Biochemist: The target is a DUF1318 domain-containing protein from Siccibacter, with this sequence: MKHITALLTLCLCTPAWADTPSLARRCLDYGKAQMAQNRDVLARLNASRIDEQDVEINRYDGYVGRQPVATELRAALRDRQGVSGKMLCLLNDDTPLYVYIEPRA

The starting design is an 88-residue minibinder: GSSSKFAAMLGKDKDGNPSVAILHKELTNAVYIDKDGKIYPYFKGGKKEEELKDLPSKEEMLEALEELKKLINPPLIDKLIEKVKELQ

Predicted complex (target, then binder):
Amino acid sequence: MKHITALLTLCLCTPAWADTPSLARRCLDYGKAQMAQNRDVLARLNASRIDEQDVEINRYDGYVGRQPVATELRAALRDRQGVSGKMLCLLNDDTPLYVYIEPRA
Amino acid sequence: GSSSKFAAMLGKDKDGNPSVAILHKELTNAVYIDKDGKIYPYFKGGKKEEELKDLPSKEEMLEALEELKKLINPPLIDKLIEKVKELQ
């Protein structure tokens, strides 16, 4: 009776697709990796979280140079005081390629 | 302070080489600058306001690159600043 294993395997092996908050977190992690040698910026990013209710995704066919870019993601970042910044991310599928993070002015 | 309408973003091209995208913060119009300093315009799919209408000027590209340099400063950024200064 493999039926339990087959059903649970399908449920437990959910398709690997990124939901909107997961894509935004990948972008933020990519930005943090770029700032690894900038302690002040990295500390501010580590104190921030994605505002999961304020993420916008636009998908399209296109290129940046010779680089396919299928997805544009925009997200607000929040800390204890409110909106702490804005993030703009360009992705190919679920892979971040370029990230810009603008802190609150 | 005042900031550019454009953001410079460091990334890697499909061959793993460092490259820079300079993107309009409010629109998706951009330029891509490859490792050799060659510049390509870019527009997101779906909607275009006008082709080439909001591409960054020389001065706007320099401003965006200088802002990126304050945060991270790999040798590519100085190289690209030089190339952009040489544009007509």
């Amino acid at each position: 009776m493999k039926h339990i294993t087959a059903l649970l395997t399908l449920c437990l092996c959910t398709p690997a697709w990124a939901d909107t908050p997961s894509l935004a977190r990948r972008c933020l992690d990519y930005g943090k990796a770029q700032m690894a040698q900038n302690r002040d910026v990295l500390a501010r990013l580590n104190a921030s979280r994605i505002d999961e209710q304020d993420v916008e995704i636009n998908r399209y066919d296109g290129y940046v140079g010779r680089q396919p870019v299928a997805t544009e993601l925009r997200a607000a970042l929040r800390d204890r005081q409110g909106v702490s910044g804005k993030m703009l991310c360009l992705l190919n599928d679920d892979t971040p390629l370029y990230v810009y993070i603008e802190p609150r002015a | 302070g005042s900031s550019s309408k454009f953001a410079a973003m460091l990334g890697k091209d499909k061959d793993g080489n460092p490259s820079v995208a300079i993107l309009h913060k409010e629109l998706t119009n951009a330029v891509y600058i490859d490792k050799d300093g060659k510049i390509y315009p870019y527009f997101k799919g779906g909607k275009k306001e006008e082709e080439l209408k909001d591409l960054p000027s020389k001065e706007e590209m320099l401003e965006a690159l200088e802002e990126l340099k304050k945060l991270i400063n790999p040798p590519l950024i100085d190289k690209l600043i030089e190339k952009v200064k040489e544009l007509q």

Where do they meet?

Structural biologist: Binder strands lie against a largely hydrophobic patch on the target's strands, formed by L88, L90, Y98, V99 and Y100. Around it, the binder reaches the target's charged E72 and R74, the loop from Y60 to Q67, and helical Q34 and M35. Every structure here is predicted, and every verdict on binding is computed from those structures, with nothing measured.

Biochemist: The first round changes the binder's first strand with G11T. What happens?

Structural biologist: The modelled interface deteriorates. The glycine only grazes the target, whereas threonine hydrogen bonds to the backbone of target L97 and rests against Y98. However, binder K12 and K14 lose their backbone hydrogen bonds to target Q67, and binder S19 loses its bond to Y98. A side chain here may displace its neighbours. The starting design remains the parent, the best so far, from which the next round begins.

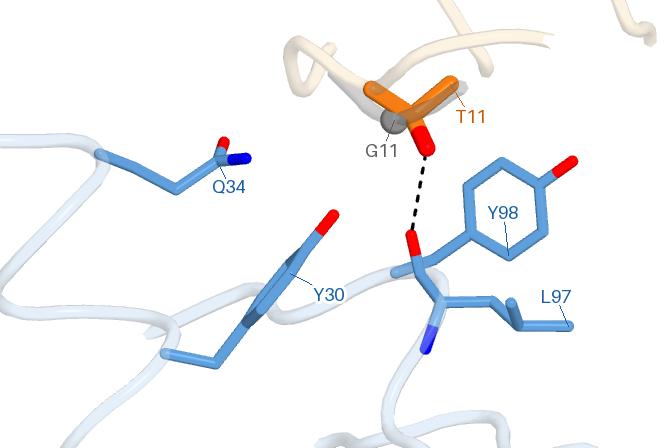
G11T near target Y30, Q34, L97 and Y98, with the old residue gray, the new side chain orange and target residues blue. Dashes in these pictures mark polar contacts in a single prediction; only those that persist from model to model count as bonds in the text.

Biochemist: What about A21M with L23I, on the second strand?

Structural biologist: The pair is predicted to boost binding. Alanine at 21 touches target Y98, while methionine also reaches V64 and L90. Isoleucine at 23 keeps leucine's contacts with target L88 and L90. Fuller coverage of the hydrophobic patch is a plausible reason, though neither change can take sole credit. Both enter the parent.

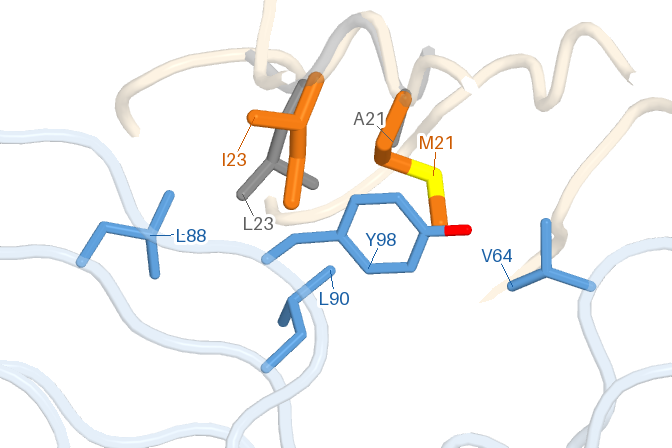
A21M and L23I beside target V64, L88, L90 and Y98.

Biochemist: And L27T, in a binder loop?

Structural biologist: The predicted effect is positive, so it is kept. Leucine only brushes target R74, and threonine has no consistent partner. Nearby, binder E26 gains a backbone hydrogen bond to R74, while binder K14 loses its bond to target Q67. The smaller, polar residue may help indirectly by letting the loop settle differently.

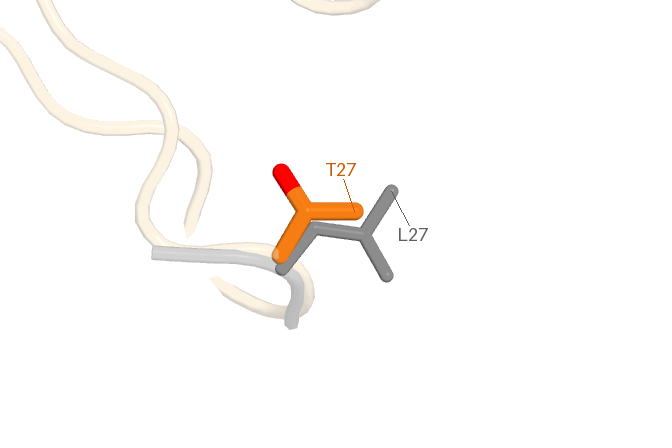
L27T, with no target residue near enough to be drawn.

Biochemist: How does K25F fare in that loop?

Structural biologist: It is predicted to diminish binding, so the parent stands. Lysine lies against target Y100, hydrogen bonds to it and forms a salt bridge with E102. Phenylalanine keeps the backbone bond to target R74 and touches K86, L88 and Y100, but cannot supply lysine's polar interactions. The added nonpolar contact apparently fails to compensate.

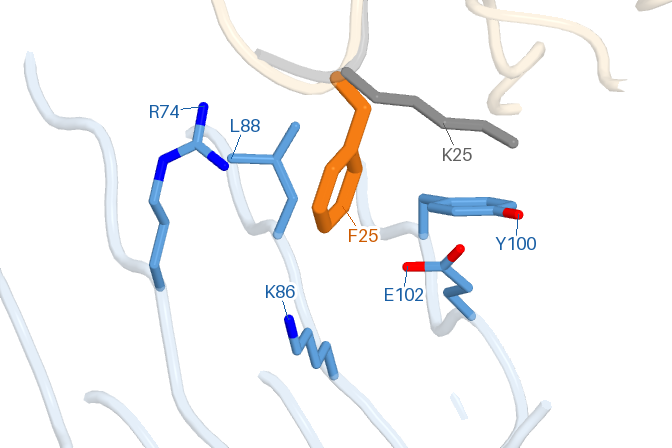
K25F among target R74, K86, L88, Y100 and E102.

Biochemist: What comes of M21H together with L71N?

Structural biologist: The modelled interface deteriorates, and neither is kept. Histidine retains methionine's contacts with target V64 and Y98 but loses L90. Asparagine, in the binder's second helix, still touches target M35 but lacks leucine's backbone bond to N38. Both put polar groups beside hydrophobic residues, so either could be responsible.

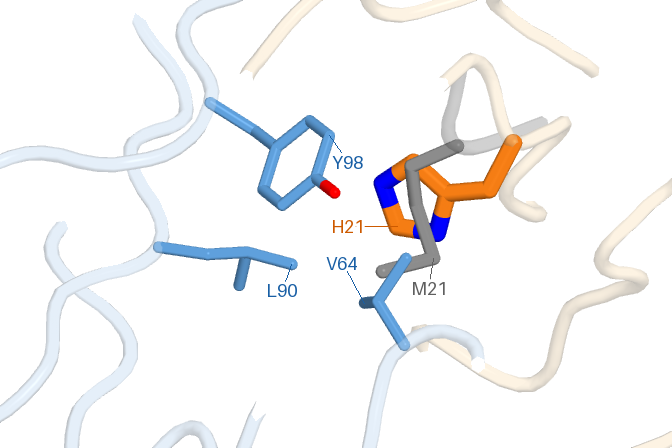
M21H beside target V64, L90 and Y98.

Biochemist: Back on the first strand, what does K12R do?

Structural biologist: The modelled interface improves, and R12 joins the parent. Lysine's backbone bond to target Q67 disappears, as does the bond from binder S19 to target Y98. Arginine keeps the positive charge but only skims target Q67, L97 and Y98. The contacts do not explain this gain.

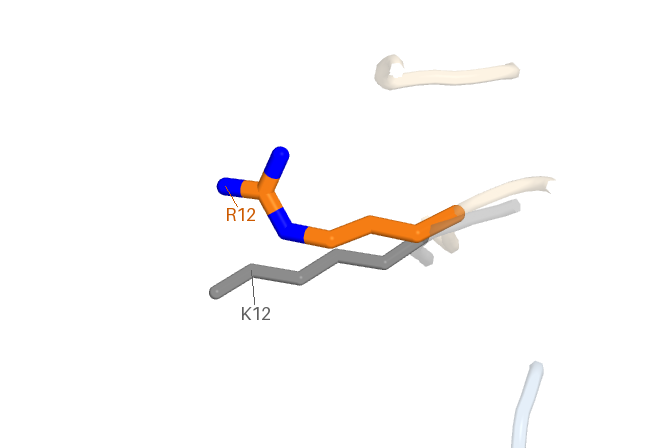
K12R, with no target residue within drawing range.

Biochemist: Suppose M9D and R12D come together?

Structural biologist: The predicted effect is strongly negative, and both are dropped. Aspartate at 9 hydrogen bonds to the backbone of target V99 and Y100 but gives up methionine's contact with L90. Aspartate at 12 bonds to target Y30. Elsewhere, binder L10 loses its backbone bond to target Q34, and binder I23 leaves L90. Burying a charge in the hydrophobic patch is probably costly, but this round cannot separate the changes.

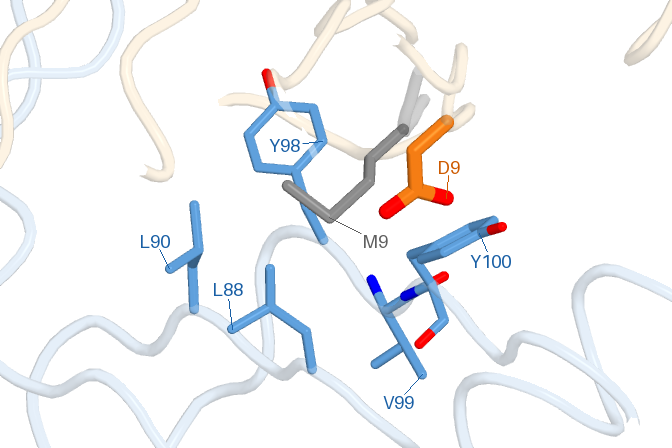
M9D with target L88, L90, Y98, V99 and Y100.

Biochemist: What does M21F give?

Structural biologist: It is predicted to diminish binding, so methionine stays. The ring keeps contact with target L90 and Y98 and adds V69. Yet binder Y32 and K44 lose their hydrogen bonds to the backbone of target G65 and D61, respectively. A rigid ring may disturb the fit against that loop where flexible methionine adapts.

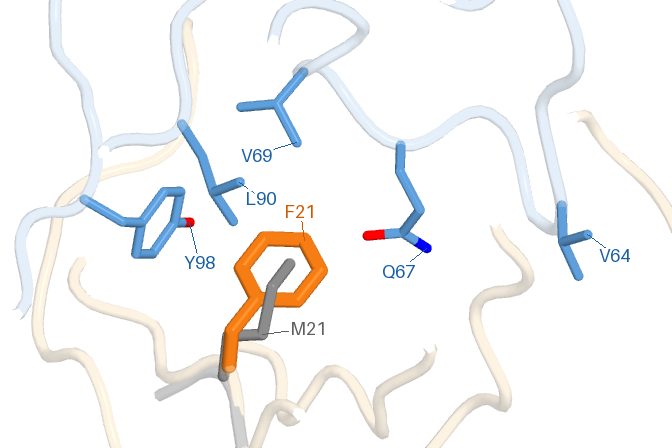
M21F among target V64, Q67, V69, L90 and Y98.

Biochemist: How about G1Y with L10V?

Structural biologist: The modelled interface deteriorates sharply, leaving the parent as it is. Position 1 makes no lasting contact as either residue. Valine at 10 loses leucine's backbone bond to target Q34, and binder Y32, Y42 and K44 lose their bonds to the target loop's backbone. Location makes L10V the likelier cause, although it is not isolated here.

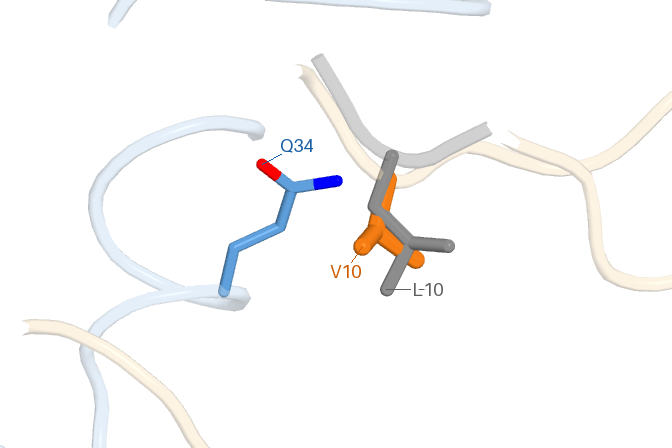
L10V near target Q34.

Biochemist: And A7W paired with K25Y?

Structural biologist: Together they are predicted to diminish binding greatly, and neither carries forward. Tryptophan keeps alanine's contact with target Y100 and extends to E102. Tyrosine at 25 retains the backbone bond to target R74 but loses lysine's interactions with Y100 and E102. The bulky rings may compete for space around Y100, on top of the lost salt bridge.

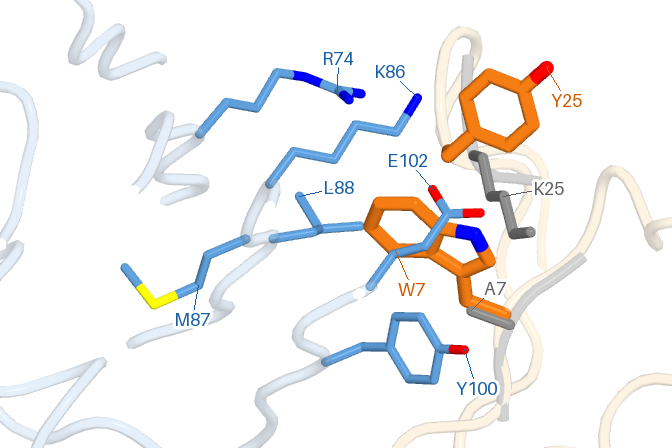
K25Y and A7W with target R74, K86, M87, L88, Y100 and E102.

Biochemist: What happens with L10P?

Structural biologist: The predicted effect is negative and large, so leucine remains. The backbone bond to target Q34 goes, as do the bonds from binder Y32 and Y42 to the target loop. Proline lacks an amide hydrogen and fits strands poorly. Since valine also loses the Q34 bond, the broader requirement may be a particular local backbone geometry.

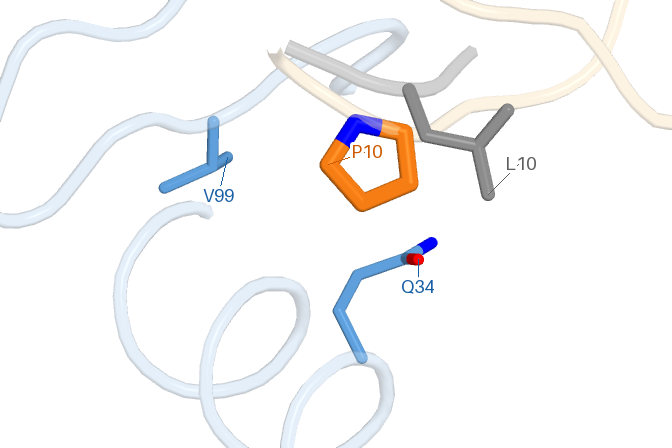
L10P beside target Q34 and V99.

Biochemist: What about S19T, on the second strand?

Structural biologist: The modelled interface deteriorates, and the parent keeps serine. That serine only lightly touches target V64 and Y98, while threonine hydrogen bonds to Y98. Meanwhile, binder Y32 and K44 lose their bonds to target G65 and D61. The local gain seems to come at the expense of the fit along the loop.

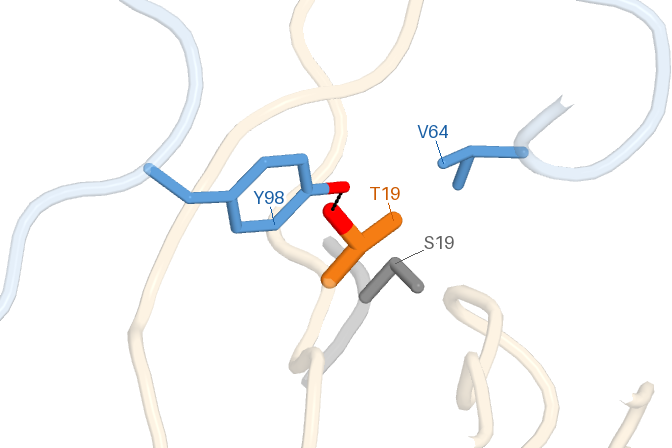
S19T next to target V64 and Y98.

Biochemist: And G1M, at the binder's amino terminus?

Structural biologist: Predicted binding is essentially unchanged. Neither glycine nor methionine holds any steady contact with the target, which fits a position outside the interface. The parent stays the same.

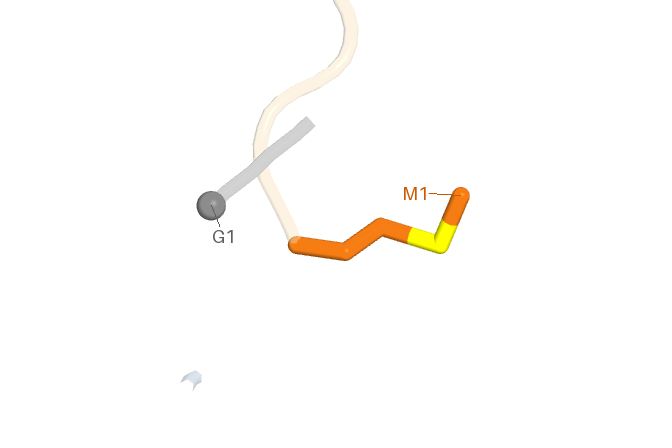
G1M, with the old binder overlaid on the new pose and no target residue close enough to show.

Biochemist: What does M9D do by itself?

Structural biologist: It is predicted to diminish binding severely and is discarded. Methionine nestles among target L90, Y98, V99 and Y100, whereas aspartate merely grazes M35, V99 and Y100. Binder L10 and K25 lose their backbone bonds to target Q34 and R74, and binder I23 loses target L90. So M9D needs no help from R12D to cause a large predicted loss, probably because this patch accommodates a short, charged side chain poorly.

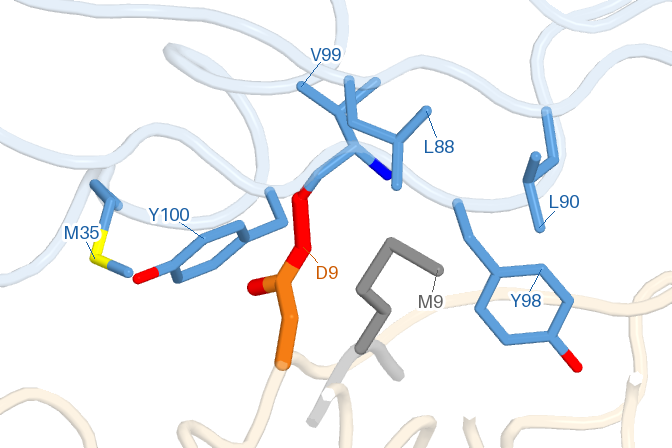
M9D among target M35, L88, L90, Y98, V99 and Y100.

Biochemist: How do K25A and Y42S fare together?

Structural biologist: The modelled interface deteriorates markedly, so both are set aside. Alanine preserves only the backbone bond to target R74, losing Y100 and E102. In its binder loop, Y42 leans on target G62 and Y63 and bonds to the backbone of V69; serine instead touches V64 and bonds to the backbone of G65. Both changes strip away a well-connected side chain, and their shares of the loss are unknown.

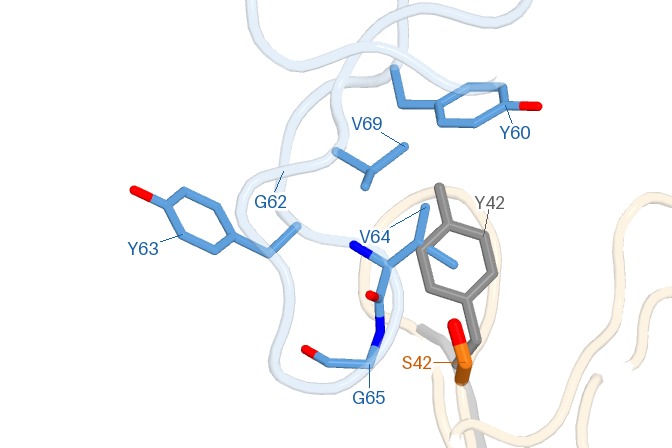
Y42S beside target Y60, G62, Y63, V64, G65 and V69.

Biochemist: What about R12M with M21F?

Structural biologist: The predicted effect is strongly negative, and the parent holds. Methionine at 12, like arginine, hardly meets the target. Phenylalanine adds target Q67 and V69 to the contacts at 21, but binder Y32 loses its bond to target G65, and binder Y42 leaves G62 and Y63. M21F alone costs less, which suggests that replacing arginine adds to the damage, though its sparse contacts do not show why.

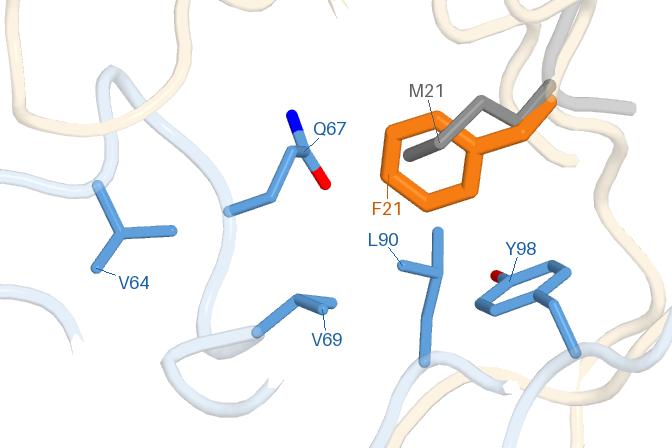
M21F with target V64, Q67, V69, L90 and Y98.

Biochemist: Which design comes out best overall?

Structural biologist: The one carrying A21M, L23I, L27T and K12R. Its modelled interface is far better than the starting one and is predicted with confidence. Its sequence is: GSSSKFAAMLGRDKDGNPSVMIIHKETTNAVYIDKDGKIYPYFKGGKKEEELKDLPSKEEMLEALEELKKLINPPLIDKLIEKVKELQ

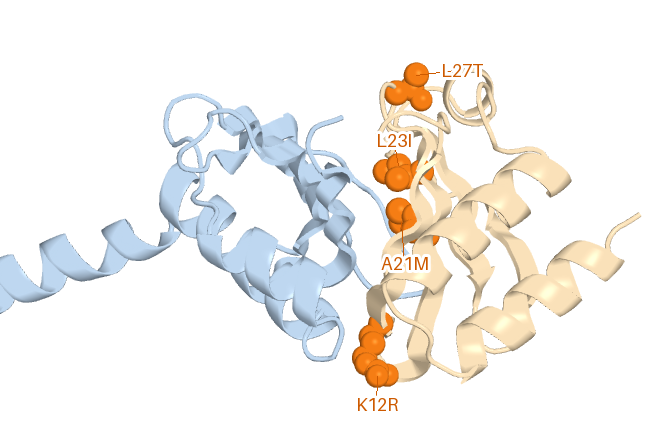
The whole final complex, with the target pale blue, the binder pale orange and side chains that differ from the start as orange spheres.

Biochemist: So what does this target want from a binder?

Structural biologist: The predictions favor nonaromatic hydrophobic side chains over target L88, L90 and Y98 to Y100: methionine at binder positions 9 and 21, alongside isoleucine at 23. At the edges, they favor lysine at 25 to engage target Y100 and E102, and leucine at 10 with its backbone bond to target Q34. Binder Y32, Y42 and K44 hold the target loop from Y60 to V69, while binder L71 and I72 cover target M35. Arginine at 12 and threonine at 27 are also preferred, despite little direct contact.

They disfavor aspartate at 9, proline at 10, threonine at 11 or 19, and phenylalanine at 21 or 25. Judge any new contact by what happens across the whole modelled interface, because a local gain often comes with a poorer fit against the target loop.